A tryptophan on one of the target's helices lies among the nonpolar side chains that face this 65-residue minibinder. The target is 2-amino-4-hydroxy-6-hydroxymethyldihydropteridine diphosphokinase, an enzyme of folate biosynthesis. All structures and binding effects described here are computed, not measured.

Target sequence: MSLTQVYLGLGSNIDREARLCAGLDALAGFLTDMRCSAVFESQPVGIKSGPFFNLVVSAYTDLPLMELDRRLKSIEADNGRYAPDRKGLPLDIDVLLYGDLVGDFDGLVLPRAEILKNAFVLWPLSMMAPQRMHPEAGKTMAQLWRDAQIDQVLAPVAFEWQGRPLTPQALL

Starting binder: MISSEEAGERTLKKFEDLKKEHASNPEDAKFIDRTIKRFDKFLKKYNPTEEQAEFYYISLKINLQ

The two are predicted to dock like this:
């Protein structure tokens, strides 16, 4: 049985280190060959809040897309995403790519539009998977980043998970 | 240990040298210029370490190849 390669976008703008680590711990519990990008601080898009920490995770799964999505929503809920009094976005985990799927899967649209719109998705993808093809645009992540005119300011930030630095591993 | 201002200046010089090396390739030159603009905005908003400044240069080189 073959596994499907997936890319996930993680973000948090409250208790950022603790919430991202909790998300990564949960993902590592069921995903195979999980790899993390550098972590970036980004300014919020579309909401008034403090700055985000963002990263991209690549991994492999035998879960169908909609079961993966349900699992991700459960992780978000465990981390306060849907609490009525939350002051920000404590943990957001989105499917960016699920293999080469293109389409609308019960409201989950792939490839995720943020890949082409947001530097906090495209820049880490271009570094961790420069040769990965965007299945709709027909360009690699490196080509997309080279051509991008995205005017968002990002800072790489020191970040440890399970005693391992994520940001300085390959890129610092 | 160097200041954030010195780290920024050293990294900008690396970008300028790289742009000279790629002067005959207009698409590379455009990409390097966009990266310099992003880096300049980064310097204005943050007080970077040498490692943070170097990150911009390394990521550019990865994507120039």
């Amino acid at each position: 049985m073959s596994l499907t390669q997936v890319y996930l976008g993680l973000g948090s703008n409250i208790d950022r280190e603790a919430r991202l680590c909790a998300g990564l711990d949960a993902l590592a519990g069921f995903l195979t060959d999980m790899r993390c990008s550098a972590v970036f601080e980004s300014q919020p898009v579309g909401i008034k809040s403090g700055p985000f920490f963002n990263l991209v995770v690549s991994a492999y799964t035998d879960l169908p897309l909609m079961e993966l999505d349900r699992r991700l929503k459960s992780i978000e809920a465990d981390n306060g995403r849907y609490a009525p009094d939350r002051k920000g976005l404590p943990l957001d985990i989105d499917v960016l790519l699920y293999g080469d799927l293109v389409g609308d899967f019960d409201g989950l649209v792939l490839p995720r539009a943020e890949i082409l719109k947001n530097a906090f998705v495209l820049w880490p993808l271009s570094m961790m998977a420069p040769q990965r093809m965007h299945p709709e645009a027909g360009k690699t992540m490196a080509q997309l980043w080279r051509d991008a005119q995205i005017d968002q300011v990002l800072a790489p930030v020191a970040f440890e998970w399970q005693g391992r630095p994520l940001t300085p591993q390959a890129l610092l | 240990m160097i200041s954030s201002e010195e780290a920024g200046e050293r990294t900008l010089k690396k970008f300028e040298d790289l742009k000279k090396e790629h002067a005959s390739n207009p698409e590379d030159a455009k990409f390097i210029d966009r990266t310099i603009k992003r880096f300049d905005k980064f310097l204005k908003k943050y007080n970077p370490t040498e490692e943070q400044a170097e990150f911009y240069y390394i990521s550019l080189k990865i994507n120039l190849q």

That tryptophan is the target's Trp123, and the binder's third helix lies across it. The binder's second helix follows the target from Trp145 to Ala155. Each variant is built on the best design so far, the incumbent, and compared with it. Substitutions always refer to the binder.

## Variant 1: positions 45 and 56

p.Lys45Leu/p.Tyr56Met ranks far worse than the starting design. In the incumbent, Lys45 on helix 2 rests against target Gln43, while Tyr56 on helix 3 packs on target Trp123 and hydrogen-bonds to the Leu154 backbone. Methionine offers neither ring nor hydroxyl, but the variant has no reliable modelled placement, so the cause is uncertain.

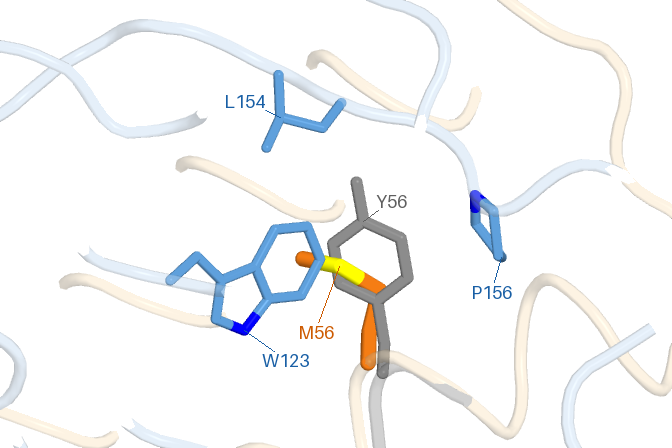
p.Tyr56Met near target Trp123, Leu154 and Pro156, with the old side chain gray, the new one orange and target residues blue. Dashes in these pictures mark polar contacts in a single prediction; only those that persist from model to model count as bonds in the text.

## Variant 2: positions 51 and 55

p.Glu51Val/p.Phe55Met brings a large predicted loss. Position 51 only grazes the target with either side chain. Binder Phe55, however, fills a nonpolar pocket formed by target Ala38, Phe40, Trp123, Met127, Pro156 and Leu171. Methionine reaches target Thr167 but gives up Ala38, Trp123 and Leu171, suggesting that a flexible chain fills this space less well than a ring.

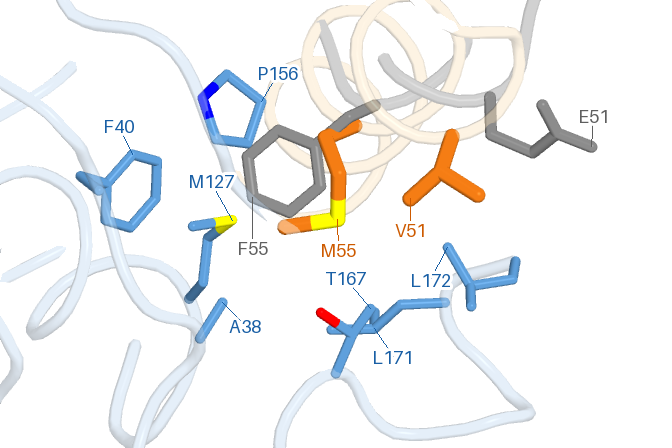
p.Phe55Met/p.Glu51Val with target Ala38, Phe40, Met127, Pro156 and Leu171.

## Variant 3: positions 31 and 59

With p.Phe31Arg/p.Ser59Val, predicted affinity is much lower. Binder Phe31 normally lies on target Trp145 and Arg146, and Ser59 hydrogen-bonds to target Trp123. Arginine would bring like charges together, and valine cannot form that bond. Either could matter, though the model finds no dependable arrangement to inspect.

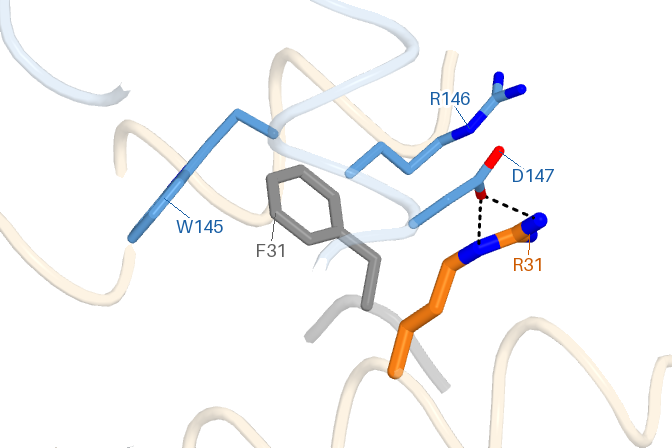
p.Phe31Arg beside target Trp145, Arg146 and Asp147.

## Variant 4: positions 56 and 62

p.Tyr56Ser/p.Ile62Val ranks far lower. Serine at 56 scarcely reaches target Trp123 and loses the bond to the Leu154 backbone. Valine at 62 picks up target Pro130, so the missing aromatic bulk at 56 is the likelier explanation.

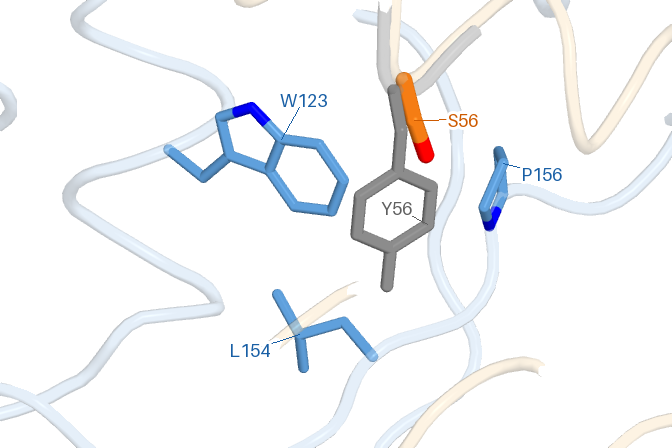
p.Tyr56Ser with target Trp123, Leu154 and Pro156.

## Variant 5: positions 51 and 55

The predicted effect of p.Glu51Lys/p.Phe55Ala is strongly negative. The binder cannot be placed with confidence. Alanine would leave the pocket around target Phe40 and Trp123 largely empty, a plausible cause, although the charge reversal at the interface's edge may contribute.

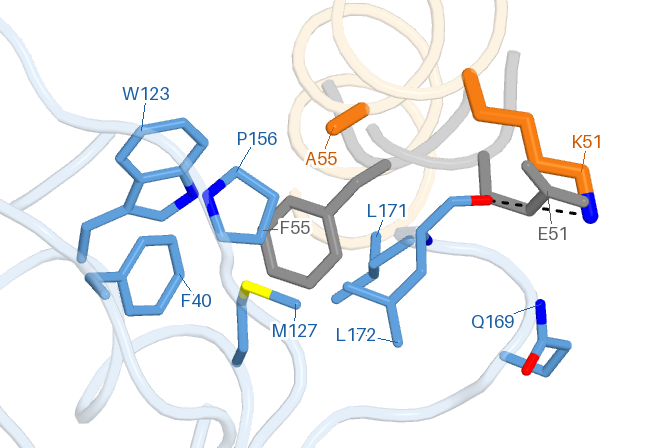
p.Phe55Ala/p.Glu51Lys near target Phe40, Trp123, Met127 and Leu172.

## Variant 6: positions 42 and 52

p.Phe42Met/p.Gln52His ranks much worse. Methionine still touches target Ala155. Histidine keeps glutamine's hydrogen bond to the target Pro156 backbone and adds packing on Val157 and Ala158. Binder Tyr46 loses its bond to target Glu41, but the contacts hardly explain so large a drop.

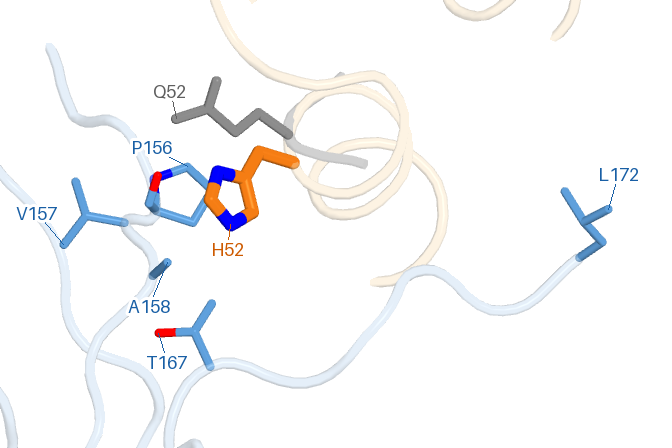
p.Gln52His alongside target Pro156, Val157 and Ala158.

## Variant 7: positions 41 and 52

For p.Lys41Glu/p.Gln52Val, predicted affinity is lower. Binder Lys41 forms a salt bridge with target Asp151, which glutamate turns into a pairing of like charges. Valine at 52 still packs on target Pro156 but cannot bond to its backbone. Both substitutions remove a polar link, and their shares cannot be separated.

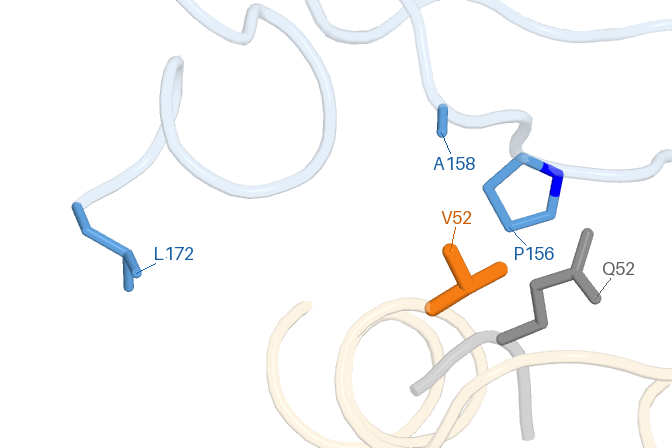
p.Gln52Val near target Pro156 and Ala158.

## Variant 8: positions 55 and 62

p.Phe55Met/p.Ile62Asp gives a large predicted loss. Methionine again misses target Ala38 and Trp123, and now Met127 too. Aspartate at 62 makes no lasting contact, and its binder neighbour Asn63 lets go of target Ser126 and Trp145. A charge probably suits this mostly nonpolar surface poorly, compounding the loss of the ring.

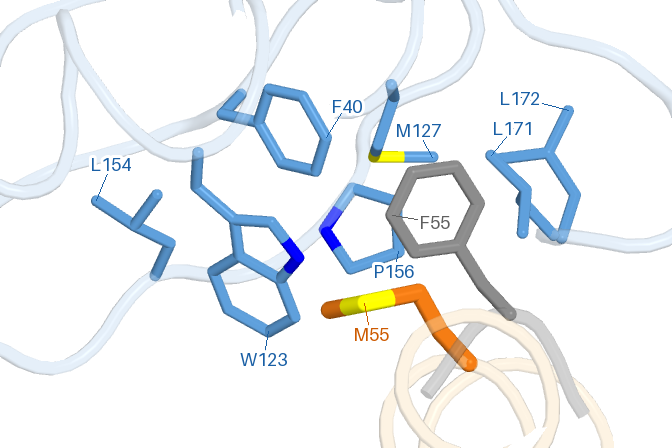
p.Phe55Met among target Phe40, Trp123, Met127 and Pro156.

## Variant 9: positions 34 and 62

p.Arg34Lys/p.Ile62Phe ranks better and becomes the incumbent. Lysine preserves arginine's hydrogen bonds to the backbone of target Arg146 and Ala148. Where Ile62 only brushed the target, phenylalanine packs on its Met127 and Pro130. This added nonpolar contact is the likely source of the gain, though neither substitution is tested alone.

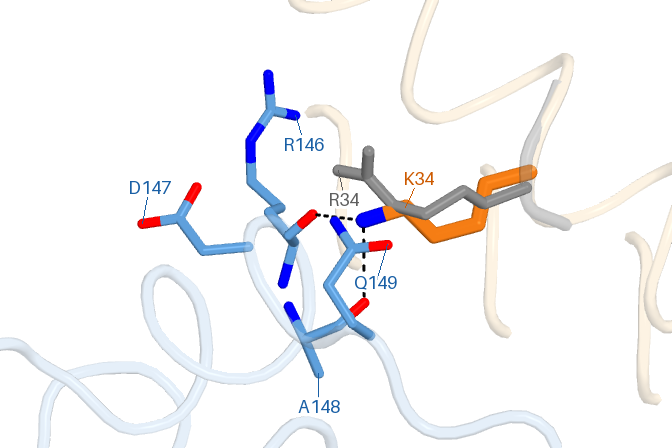
p.Arg34Lys beside target Arg146, Asp147 and Ala148.

## Variant 10: positions 51 and 59

p.Glu51Asp/p.Ser59Gly ranks far below the new incumbent. Aspartate gains contact with target Leu171 and Leu172, but glycine gives up the hydrogen bond to target Trp123 and nearly all of serine's packing. Glycine also tends to destabilize helices, so position 59 is the stronger suspect.

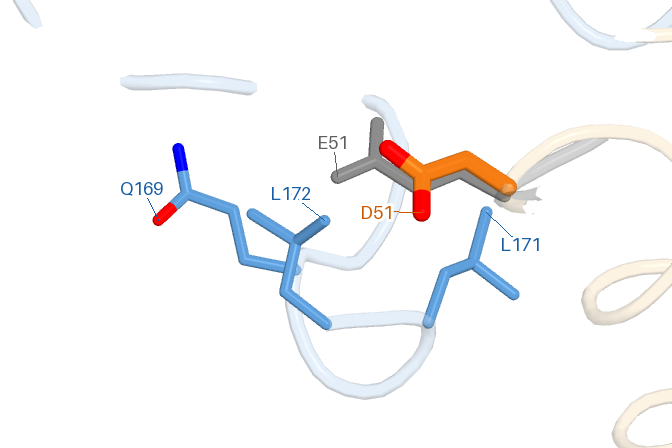
p.Glu51Asp near target Gln169, Leu171 and Leu172.

## Variant 11: positions 14 and 31

With p.Lys14Met/p.Phe31Gln, the predicted effect is sharply negative. Position 14, on helix 1, stays clear of the target. Glutamine at 31 gains a bond to the target Arg146 backbone but leaves Trp145. As with arginine earlier, a polar side chain seems a poor replacement for a ring against this tryptophan.

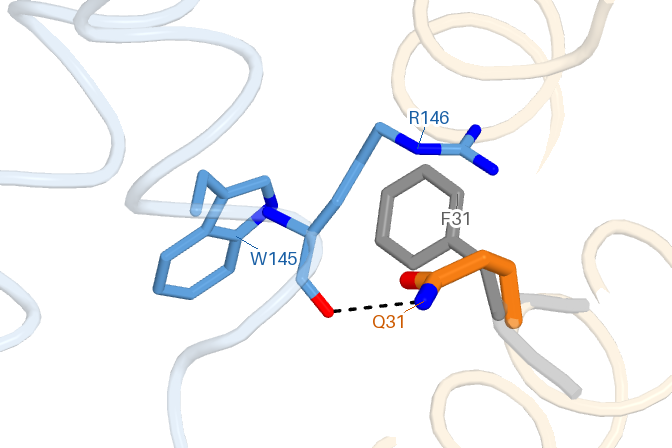
p.Phe31Gln with target Trp145 and Arg146.

## Variant 12: positions 55 and 58

p.Phe55Tyr/p.Ile58Glu yields a predicted gain, and both substitutions are carried forward. Tyrosine keeps a ring against target Ala38, Phe40, Trp123 and Pro156, trading Met127 for Pro168 and Leu171. Glutamate at 58 abandons isoleucine's contact with target Leu172. The altered pocket fit may help, as may a charged, helix-friendly residue facing solvent.

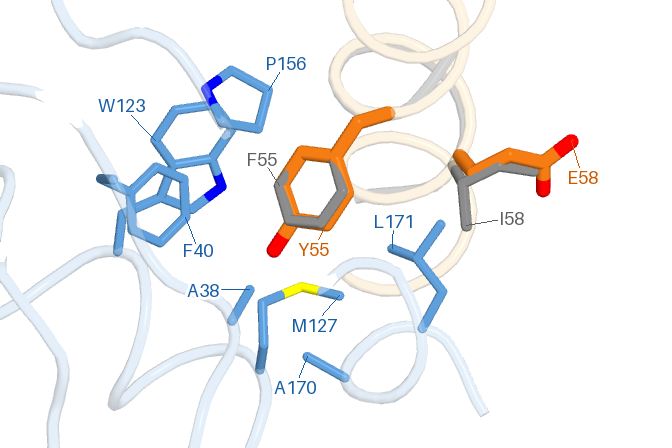
p.Phe55Tyr/p.Ile58Glu with target Ala38, Phe40, Trp123, Pro156 and Leu171.

## Variant 13: positions 42 and 62

p.Phe42Met/p.Phe62Leu ranks much lower. Leucine holds target Met127 but no longer reaches Pro130. Methionine stays on target Ala155, yet binder Tyr46 loses its bond to target Glu41, just as in variant 6. The recurrence hints that Phe42 helps position the binder's adjoining loop.

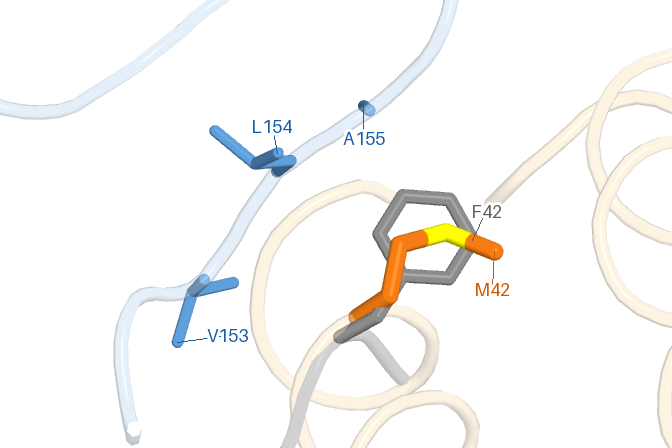
p.Phe42Met beside target Val153, Leu154 and Ala155.

## Variant 14: positions 45 and 56

p.Lys45Ala/p.Tyr56Trp ranks about level with the incumbent, which stays. Alanine sheds most of lysine's contact with target Gln43 and Val153. Tryptophan loses the bond to target Leu154 but packs on Trp123 and Pro156. Set beside methionine and serine, this suggests that an aromatic surface at 56 matters more than the hydroxyl.

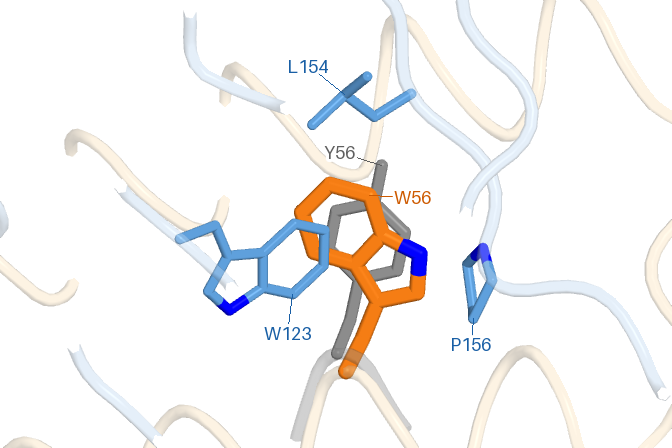
p.Tyr56Trp with target Trp123, Leu154 and Pro156.

## Variant 15: positions 52 and 58

p.Gln52Arg/p.Glu58Met leaves predicted affinity essentially unchanged and is not kept. Arginine retains the bond to target Pro156 and adds a salt bridge with Glu41, while methionine packs on target Pro168, Leu171 and Leu172. However, binder Tyr46 loses its bond to Glu41, and Tyr55 shifts off target Phe40 and Trp123. The new contacts may simply offset those they displace.

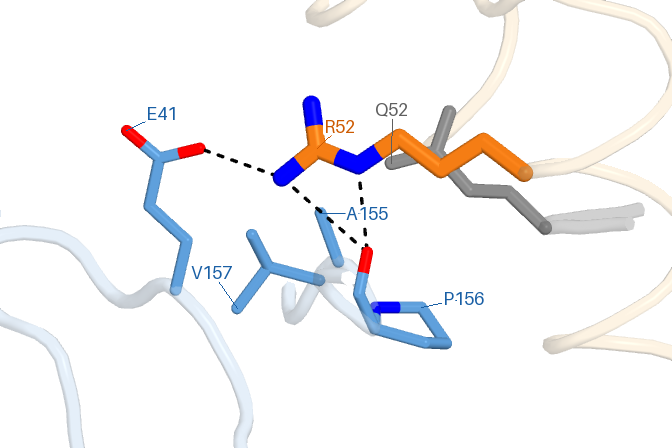
p.Gln52Arg near target Glu41 and Pro156.

## Variant 16: positions 27 and 55

p.Glu27Tyr/p.Tyr55Ser produces a large predicted loss. No trustworthy complex emerges. Binder Glu27 only skims target Arg146 in the incumbent, whereas Tyr55 occupies the pocket. A small polar serine there probably leaves a cavity, echoing the alanine variant.

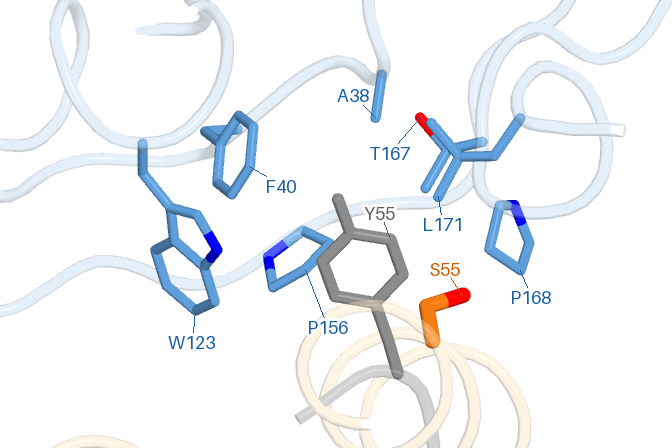
p.Tyr55Ser among target Ala38, Phe40, Trp123 and Pro156.

## Variant 17: positions 45 and 55

p.Lys45Gln/p.Tyr55Phe ranks about the same, so the incumbent remains. Glutamine keeps target Val153 but drops Gln43. Phenylalanine regains target Met127 and releases Pro168 and Leu171. Either ring appears to serve, which cautions against crediting the gain in variant 12 to tyrosine alone.

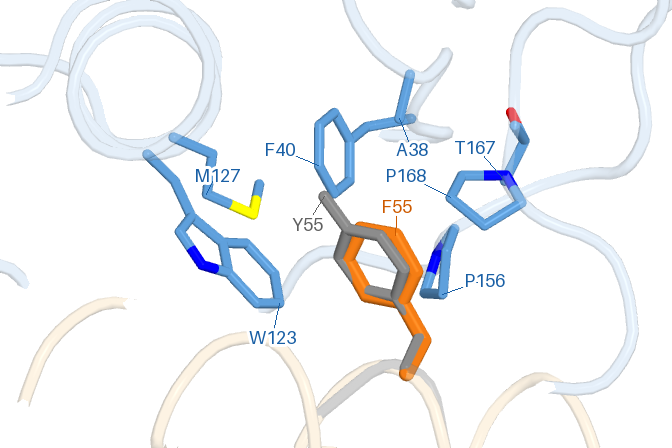
p.Tyr55Phe with target Ala38, Phe40, Trp123, Met127 and Pro156.

## The resulting design

The best design overall is variant 12, which carries p.Arg34Lys/p.Phe55Tyr/p.Ile58Glu/p.Ile62Phe. It ranks better than the start, and its interface is modelled with confidence.

Final binder: MISSEEAGERTLKKFEDLKKEHASNPEDAKFIDKTIKRFDKFLKKYNPTEEQAEYYYESLKFNLQ

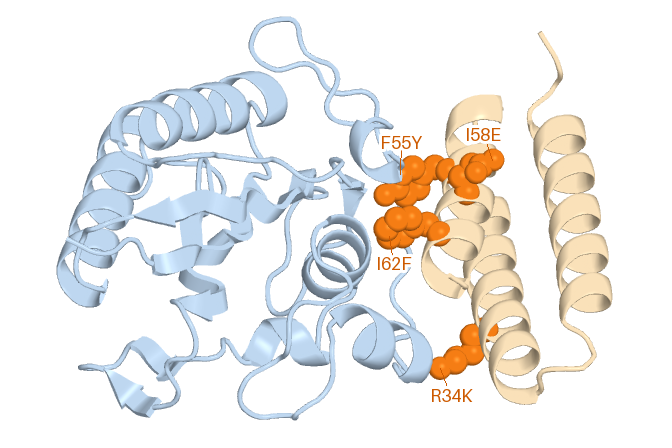
The whole final complex, with the target pale blue, the binder pale orange and side chains that differ from the start as orange spheres.

## What this target wants

The predictions favor aromatic side chains on the target's nonpolar patches, although every inference here rests on paired substitutions. On binder helix 3, that means Phe or Tyr at 55 in the pocket by target Phe40 and Trp123, Tyr or Trp at 56, and Phe at 62 over target Met127 and Pro130. On helix 2, they favor keeping Phe31 against target Trp145 and Phe42 by target Ala155.

Polar binder residues complete the modelled interface. Ser59 bonds to target Trp123, Lys41 pairs with target Asp151, and Tyr46 reaches target Glu41 and Gln43. Lys or Arg at 34, Arg38, and Gln or Arg at 52 donate hydrogen bonds to the target backbone. Positions 45 and 58 appear more tolerant.

The predictions argue against replacing the interface rings with small, polar or aliphatic side chains, against Gly or Val at 59, and against acids at 41 or 62. Extra contacts at the edge bring no predicted gain when the central ones are lost.